Changing an antibody Fv against a VOC domain-containing protein

Target, a VOC domain-containing protein from the Nitrospinae/Tectomicrobia group: MFEALSTVFLIGRDLAASRRFYSGILRLEEASVQGDHVRYRVGEAFLVIHAPIADEEMRAWNLEPLREPRGSGVVLTLRPADVDAAYRELKDRGAEVLFPPRDAPWGVRLFMVRDPDGFLIEVSRPAGK

Starting antibody Fv: VH: QVQLVQSGAEVKKPGASVKVSCKASGYTITENDMHWVRQAPGQGLEWIGKISPAFGSTHFNQKFEDRATLTVDRSTSTVYMELSSLRSEDTAVYYCAKYYNGAFDYWGQGTTVTVSS VL: DIQMTQSPSSLSASVGDRVTITCRTSGNVINSVAWYQQKPGKAPKLLIYNSKKLQDAVPSRFSGSGSGTDYTLTISSLQPEDFATYYCQHLLEYPYTFGGGTKVEIK

The predicted pose of the binder on its target:
Amino acid sequence: MFEALSTVFLIGRDLAASRRFYSGILRLEEASVQGDHVRYRVGEAFLVIHAPIADEEMRAWNLEPLREPRGSGVVLTLRPADVDAAYRELKDRGAEVLFPPRDAPWGVRLFMVRDPDGFLIEVSRPAGK
Amino acid sequence: QVQLVQSGAEVKKPGASVKVSCKASGYTITENDMHWVRQAPGQGLEWIGKISPAFGSTHFNQKFEDRATLTVDRSTSTVYMELSSLRSEDTAVYYCAKYYNGAFDYWGQGTTVTVSS
Amino acid sequence: DIQMTQSPSSLSASVGDRVTITCRTSGNVINSVAWYQQKPGKAPKLLIYNSKKLQDAVPSRFSGSGSGTDYTLTISSLQPEDFATYYCQHLLEYPYTFGGGTKVEIK
């Protein structure tokens, strides 16, 4: 039935702030830039950050308008070549780091950062690989 | 081929309004934001605002927010810019421009608006 | 609002010269910069988008560079058809402001 997770679509409060984070701090490649969204290629998938969507537009798609707080219950995981090097680079660029790299009991080395809207980004790689 | 064709030159008196059209062809108008830019004689480029034609949402430069209106007729693939309460300093060439991938890739030919008493 | 300070306001050059035009932004625009060419009586024409990417059908003598708050348009070997006014623009957040322009004239 399903072939892949093709796109993660996030609706932010401020597209420019999101671009400062994903393009500026994370240094993800902007695959396309439009007035209301930016598309990032991440491996085989895309991450899309969209500007605020008006309540009436949300309802036209049979969706509830967004509520505060945002970002709850979701963690996006990005795999770097080197977790400790990524930590140093992101910290130096001003990322909100929640904790420094550590080994989790489920077999990964990870740290976490927070995006401008409260979405959690896990930066992790399998431990001992 | 993408083409943006604007309505003809306008001469207006102070206090009047002007409505400039921009007809798009060669692409589906709802795919991209349409922007408006003006240029006073001998001067640089000034961003006025934009419309997202899919749902008609707009953003304006604060300078024009109270006087500018942007609308779209999707059936004719035409965007309209209306500027009210005209003053002599509104004398300029007005351009529509298509937003794509971080720039204005196609521009209309321009519409000269002259405001004189 | 993010301001674009473009320099020089004008310059004189000869065919074959290397021309450099700069834009300084009041805040980091993350390479969201476009460069346009405008000839008298004509609409602007896009040259460079996303600070360094060349628009289709634009000659390779045009190039863009820069990052953060400092951006540059370079014409490696000026041709007769390149005498025009050039504008930078940022497109990070509204308003999408333009630089003041640089008029490139025949020496």
């Amino acid at each position: 039935m399903f072939e892949a997770l093709s796109t993660v679509f996030l609706i932010g409060r401020d597209l420019a702030a999101s671009r400062r984070f994903y393009s500026g701090i994370l240094r993800l490649e902007e695959a396309s830039v439009q007035g209301d969204h930016v598309r990032y290629r991440v491996g085989e998938a895309f991450l899309v950050i969209h500007a605020p969507i008006a309540d009436e537009e949300m309802r036209a798609w049979n969706l509830e308008p967004l509520r505060e707080p945002r970002g709850s219950g979701v963690v996006l995981t990005l795999r770097p070549a080197d977790v400790d090097a990524a930590y140093r680079e992101l910290k130096d660029r001003g990322a909100e780091v929640l904790f420094p790299p550590r080994d989790a009991p489920w077999g990964v080395r990870l740290f976490m950062v927070r995006d401008p809207d409260g979405f959690l980004i896990e930066v992790s790689r399998p431990a001992g690989k | 081929q993408v083409q943006l064709v604007q309505s003809g030159a306008e001469v207006k008196k102070p206090g009047a309004s002007v409505k400039v059209s921009c007809k798009a062809s060669g692409y589906t108008i709802t795919e991209n934001d349409m922007h408006w830019v003006r240029q006073a004689p001998g001067q640089g480029l000034e961003w006025i605002g934009k419309i997202s034609p899919a749902f008609g949402s707009t953003h304006f430069n604060q300078k024009f927010e109270d006087r500018a209106t942007l609308t779209v007729d999707r059936s004719t693939s035409t965007v309209y810019m209306e500027l009210s309460s005209l003053r002599s300093e509104d004398t300029a060439v007005y351009y529509c421009a298509k937003y794509y991938n971080g720039a204005f890739d196609y521009w209309g030919q321009g519409t000269t608006v002259t405001v004189s008493s | 609002d993010i301001q674009m300070t473009q320099s020089p306001s004008s310059l004189s050059a000869s065919v074959g010269d290397r021309v450099t035009i700069t834009c300084r932004t009041s805040g980091n625009v993350i390479n969201s910069v476009a460069w346009y060419q405008q000839k008298p009586g004509k609409a602007p024409k896009l040259l460079i988008y996303n600070s360094k990417k060349l628009q289709d059908a634009v000659p390779s003598r045009f190039s863009g560079s820069g990052s953060g708050t400092d951006y540059t348009l370079t014409i490696s070997s000026l041709q007769p058809e390149d005498f025009a006014t050039y504008y930078c623009q940022h497109l990070l957040e509204y308003p999408y402001t333009f630089g003041g322009g640089t008029k490139v004239e025949i020496k």

The site spans helical residues A16, R19, R20, S23, G24 and E57, strand residues S32, V33 and Q34, and loop residues E30 and G35. Antibody residues are marked HC (heavy chain) or LC (light chain) and numbered sequentially along each chain; unmarked residues are the target's. All structures and binding changes here are computed, not measured.

Initially, CDR-H3 lies along V33 to G35, the light chain meets the helix bearing R19 and R20, and HC F55 rests against E57. Each variant is made from the incumbent, the best design so far, and compared with it.

1. Does HC Y99I + HC G102R help or hurt predicted binding? Result: It hurts. In the incumbent's CDR-H3, HC Y99 rests on Q34 and G35, and HC G102 forms a backbone hydrogen bond with V33. The variant cannot be placed reliably. Losing the aromatic ring or crowding the backbone contact with arginine could each be responsible.

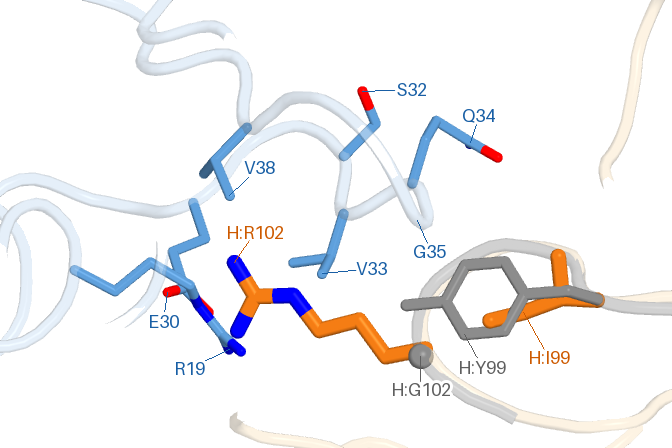
HC Y99I + HC G102R overlaid on the earlier pose near R19, V33, Q34 and G35, with old side chains gray, new ones orange and target residues blue. Only one of the repeated predictions is pictured each time, with dashes for its possible hydrogen bonds; the text goes by what most predictions agree on, which may be fewer bonds.

2. Is HC Y100F + HC G102L a predicted upgrade? Result: No, a downgrade. HC Y100 only grazes V33 and Q34, and phenylalanine removes just its hydroxyl. Leucine adds bulk where glycine approaches the V33 backbone, which makes it the likelier culprit. No dependable pose emerges to check this.

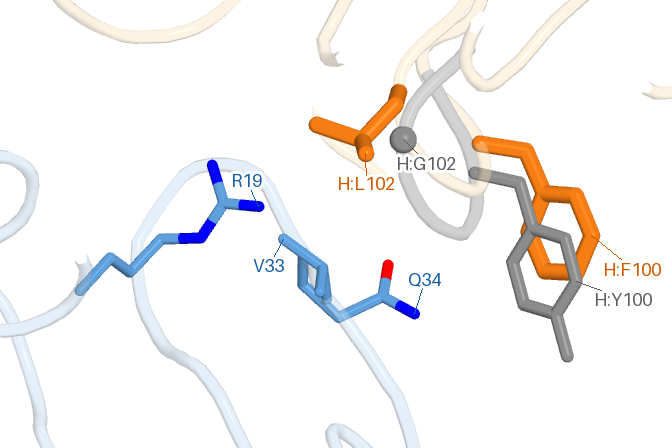
HC Y100F + HC G102L beside R19, V33 and Q34.

3. Would swapping the incumbent for HC N101T + LC I30P improve predicted binding? Result: No, a setback. HC N101 hydrogen-bonds to the V33 backbone through both its main chain and its side chain, while LC I30, in CDR-L1, lies against R19, R20 and S23. The new binding mode is uncertain. Threonine may lack asparagine's reach, and proline constrains its loop, but their effects are not separated.

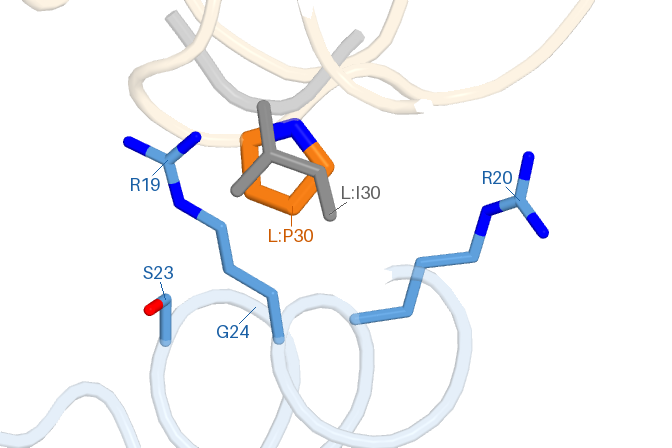
LC I30P beside R19, R20, S23 and G24.

4. Is HC Y100L + LC S32Y expected to help or hurt binding? Result: It hurts. Leucine replaces a tyrosine with little contact, whereas LC S32 supplies a hydrogen bond to R19. Tyrosine keeps a hydroxyl but holds it much farther out, perhaps too far for that bond. The variant's placement remains unresolved.

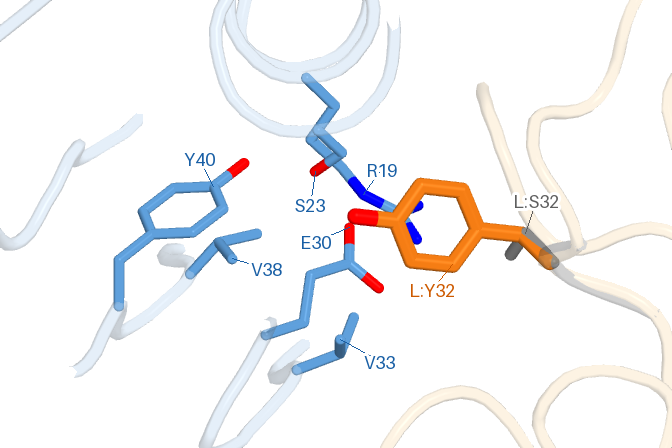
LC S32Y overlaid on the earlier pose near R19, S23, E30 and V33.

5. Is HC Y99E an upgrade in the prediction? Result: No, a downgrade, with no trustworthy pose. This lone change shows that the position matters. Tyrosine's flat ring can lie across Q34 and G35, a glycine with no side chain in the way. Glutamate offers less surface and a charge that may be costly to bury.

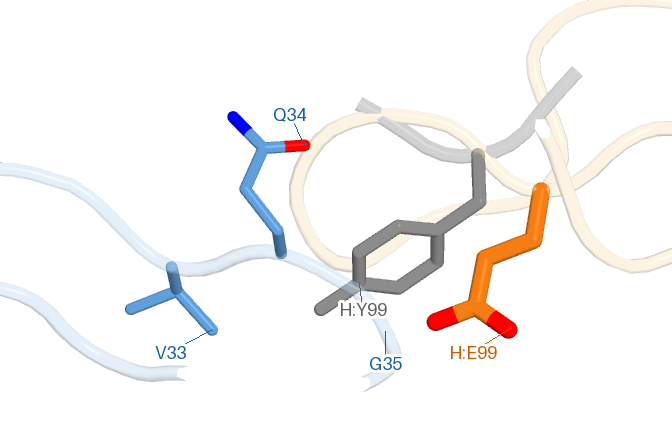
HC Y99E beside V33, Q34 and G35.

6. Would adopting HC F55K + HC G102S improve modelled binding? Result: Yes, an improvement, and this becomes the incumbent. In CDR-H2, lysine forms a salt bridge with E57, which phenylalanine merely leaned on. HC S102 trades glycine's backbone bond with V33 for a hydrogen bond to R19. The LC L91 backbone also bonds to R19, while LC I30 leaves S23. The charge pairing is a plausible source of the gain, though neither change is tested alone.

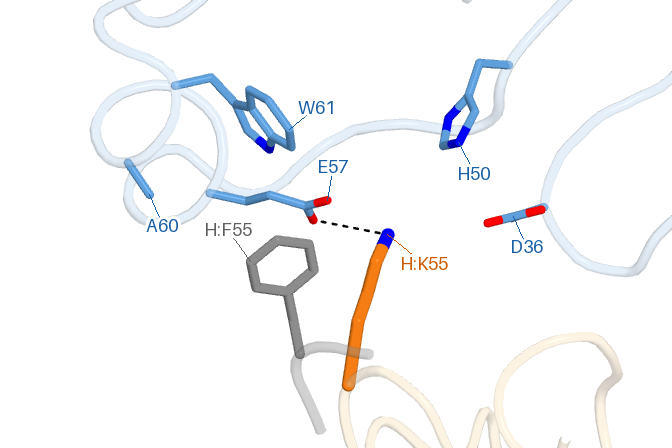
HC F55K with E57 and nearby D36, H50, A60 and W61.

7. Does HC Y99L help or hurt computed binding? Result: It hurts badly. HC Y99 contacts Q34 in this incumbent, and with leucine the complex has no clear arrangement. Leucine is uncharged, so an unwelcome charge cannot be the whole story here. The position seems to need tyrosine's shape, its hydroxyl or both.

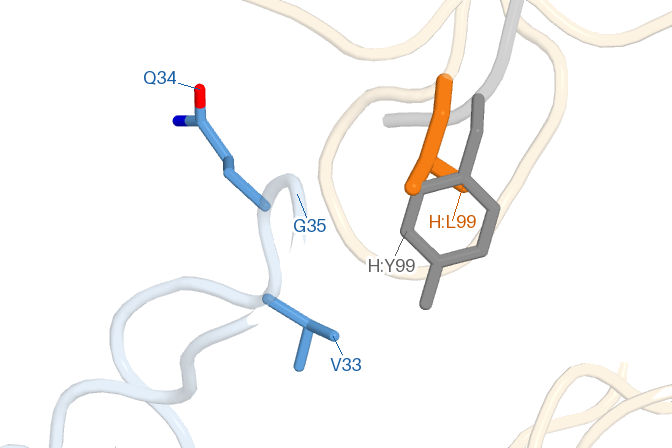
HC Y99L beside V33, Q34 and G35.

8. Is HC D33S + HC Y99V a predicted upgrade? Result: No, a large downgrade. HC D33, in CDR-H1, only brushes G35, while HC Y99 lies against Q34. No reliable pose is found. Short, branched valine probably cannot cover the ring's surface, in line with the lone substitutions there, although serine may contribute.

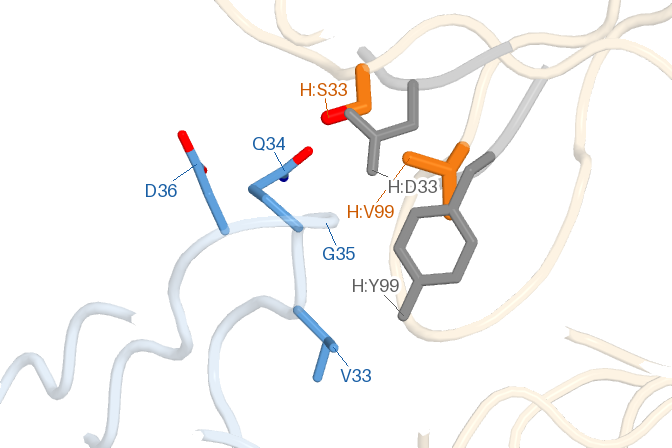
HC D33S + HC Y99V near V33, Q34, G35 and D36.

9. Would switching to HC Y99F + LC S32R improve predicted binding? Result: No, a major setback, and the placement is uncertain. Phenylalanine keeps the ring that meets Q34 but drops the hydroxyl. Arginine replaces the serine bonded to R19 and could repel that residue. With both changed, the need for tyrosine's hydroxyl stays an open question.

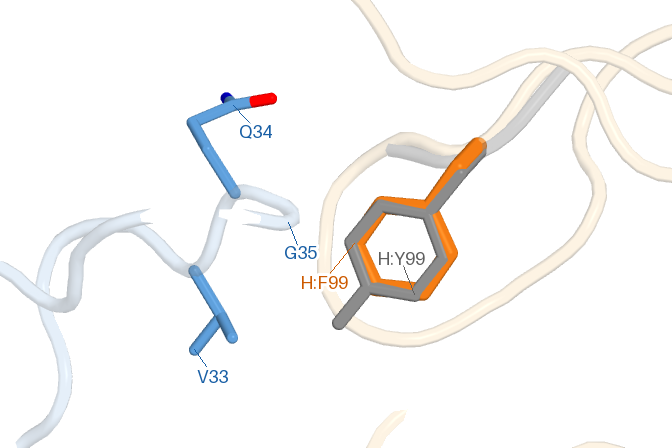
HC Y99F overlaid on the earlier pose beside V33, Q34 and G35.

10. Is HC S102V + LC E93D expected to help or hurt binding? Result: It hurts greatly. The incumbent has a hydrogen bond from HC S102 to R19 and a salt bridge from LC E93, in CDR-L3, to R20. Valine has no hydroxyl, and aspartate keeps the charge on a shorter arm. Both arginine contacts may suffer, but the pose is too doubtful to tell.

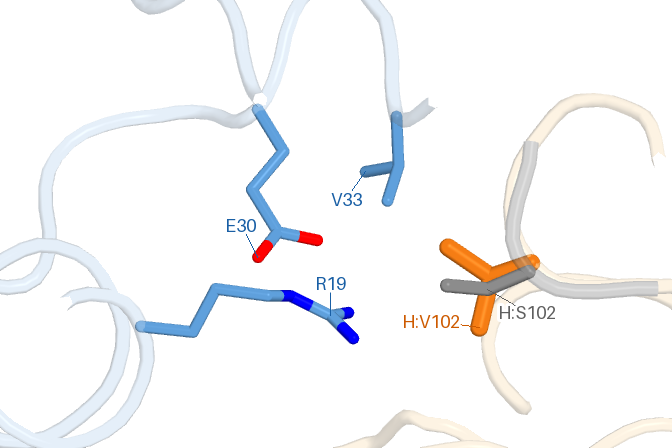
HC S102V overlaid on the earlier pose near R19, E30 and V33.

11. Is LC I30P an upgrade in the prediction? Result: Yes, an upgrade, and it is carried forward. Isoleucine had been resting on R19; proline sits against R20, S23 and G24. The LC N28 backbone gains a hydrogen bond to R20, LC N31 touches E30, and LC N50 hydrogen-bonds to E30, while the LC L91 bond to R19 disappears. Proline's compact, rigid ring may settle CDR-L1 against the helix. This casts suspicion on HC N101T in variant 3, though the incumbent has since changed.

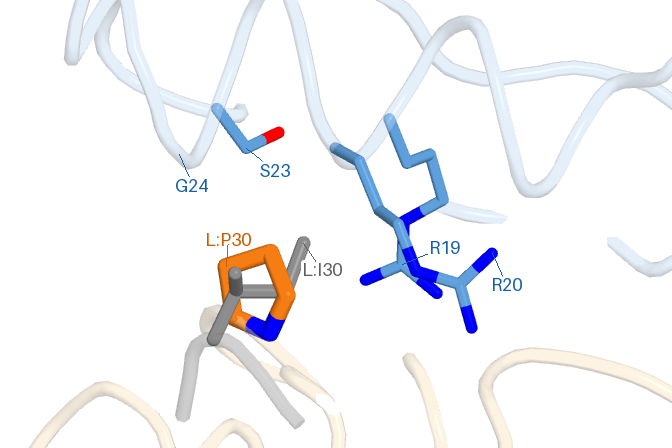
LC I30P with R19, R20, S23 and G24.

12. Would replacing the incumbent with HC S102M + LC L92R improve modelled binding? Result: No, a severe setback. HC S102 hydrogen-bonds to R19, and LC L92 nestles against A16, R19 and R20. The variant yields no credible pose. Methionine removes the hydroxyl and adds bulk, while arginine brings positive charge to an already positive patch. Either could disrupt the fit.

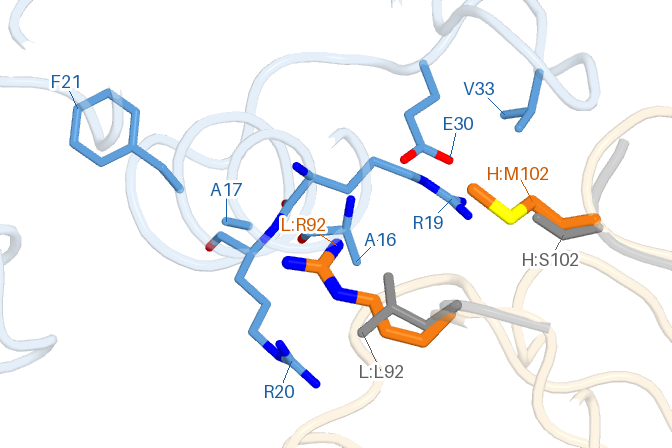
HC S102M + LC L92R overlaid on the earlier pose near A16, R19, R20 and V33.

13. Does HC Y100D + HC S102G help or hurt predicted binding? Result: It helps, and this becomes the incumbent. Aspartate hydrogen-bonds to Q34, which tyrosine scarcely reached; a carboxylate is a natural partner for a glutamine amide. Restored HC G102 gives up serine's bond to R19 and regains the backbone bond with V33. The LC N31 backbone now bonds to R19, while LC P30 leaves S23 and LC N50 loses its bond to E30. The gain belongs to the pair.

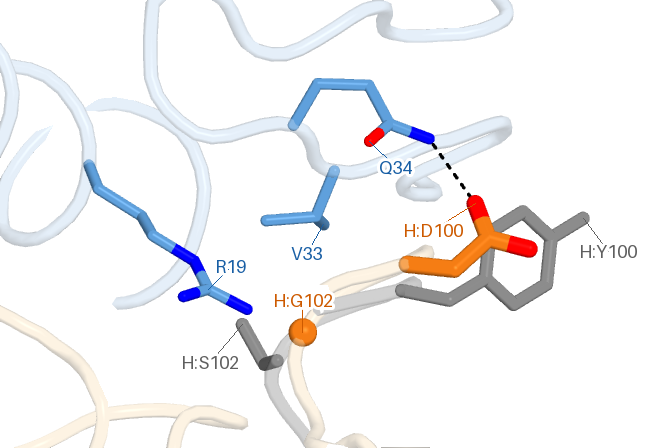
HC Y100D + HC S102G beside R19, V33 and Q34.

14. Is LC N31E + LC L91Y a computed upgrade? Result: No, a steep downgrade, without a dependable pose. LC N31 bonds to R19 through its backbone and lies against E30, so glutamate there might put like charges together. LC L91 makes only glancing contact with R19, and a larger tyrosine might crowd it. Neither explanation is isolated.

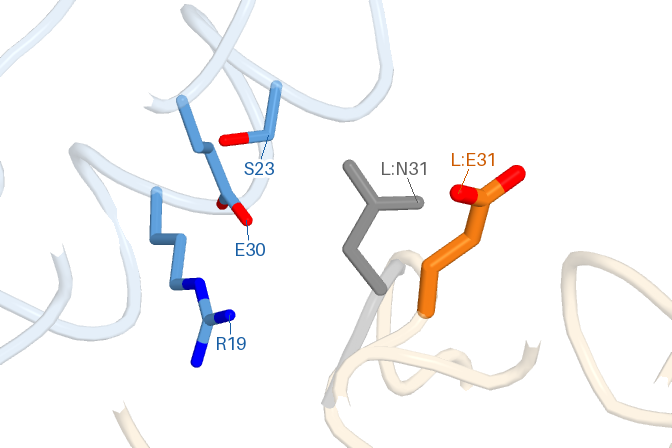
LC N31E overlaid on the earlier pose near R19, S23 and E30.

15. Would trading the incumbent for HC N32H + HC D33H improve predicted binding? Result: No, it is a lateral change, and the incumbent stays. HC H32 skims Q34 much as asparagine did. HC H33 lies more fully against G35 than aspartate, but LC E93 loses its contact with A16. These small shifts may cancel, and this edge of CDR-H1 appears to tolerate histidine.

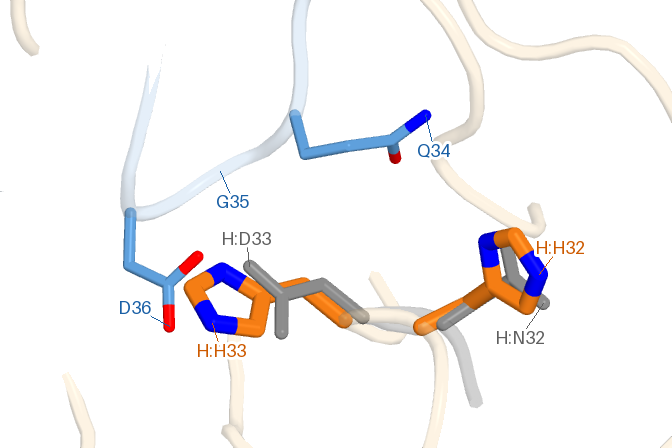
HC N32H + HC D33H near Q34, G35 and D36.

16. Is HC D33E + HC Y99K expected to help or hurt binding? Result: It hurts sharply, leaving the binding mode unclear. Glutamate lengthens a side chain that hardly reaches G35. Lysine replaces the ring covering Q34 and G35 with a flexible, charged chain. Earlier results make the lost tyrosine the likelier cause.

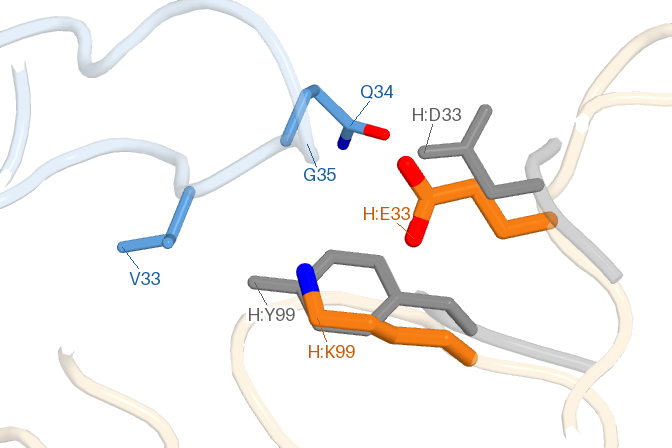
HC D33E + HC Y99K beside V33, Q34 and G35.

17. Is HC D33N + LC S32R a predicted upgrade? Result: No, a large downgrade, and no pose can be trusted. Asparagine removes a charge at the marginal contact with G35, while arginine displaces the serine bonded to R19. Since HC D33 could be replaced in variant 15, crowding or repulsion at R19 is the more plausible explanation.

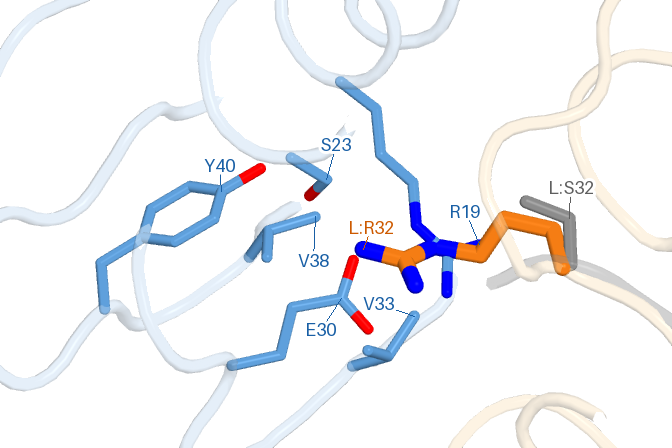
LC S32R overlaid on the earlier pose near R19, S23, E30 and V33.

The best design overall is variant 13, which carries HC F55K + HC Y100D + LC I30P, with HC G102 back as it began. Its predicted binding is far better than the starting design's, and its modelled interface is moderately confident.

Final sequence: VH: QVQLVQSGAEVKKPGASVKVSCKASGYTITENDMHWVRQAPGQGLEWIGKISPAKGSTHFNQKFEDRATLTVDRSTSTVYMELSSLRSEDTAVYYCAKYDNGAFDYWGQGTTVTVSS VL: DIQMTQSPSSLSASVGDRVTITCRTSGNVPNSVAWYQQKPGKAPKLLIYNSKKLQDAVPSRFSGSGSGTDYTLTISSLQPEDFATYYCQHLLEYPYTFGGGTKVEIK

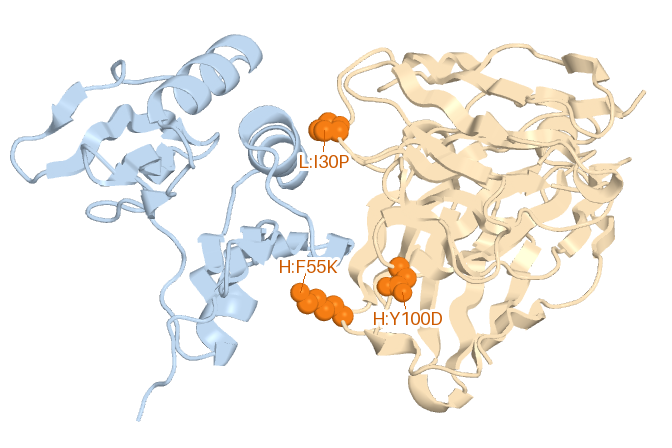
The whole final complex, with the target pale blue, the binder pale orange and side chains that differ from the start as orange spheres.

Along V33 to G35, the predictions favor a CDR-H3 that combines ring packing with hydrogen bonds: HC Y99 over Q34 and G35, HC D100 accepting a bond from Q34, and HC N101 and HC G102 pairing with the V33 backbone. At E57, they favor a positive partner, HC K55. On the helix, they favor compact LC P30 against R20 and G24, small polar LC S32 at R19, hydrophobic LC L92 beside A16, and acidic LC E93 reaching R20. The backbones of LC N28 and LC N31 add bonds to the arginines.

The predictions argue against replacing HC Y99, putting anything larger than serine at HC 102, bringing bulk or positive charge close to R19 and R20, or placing an acid at LC 31 beside E30. The value of HC Y99 and LC P30 is supported by single changes; the other preferences are inferred from paired changes and modelled contacts.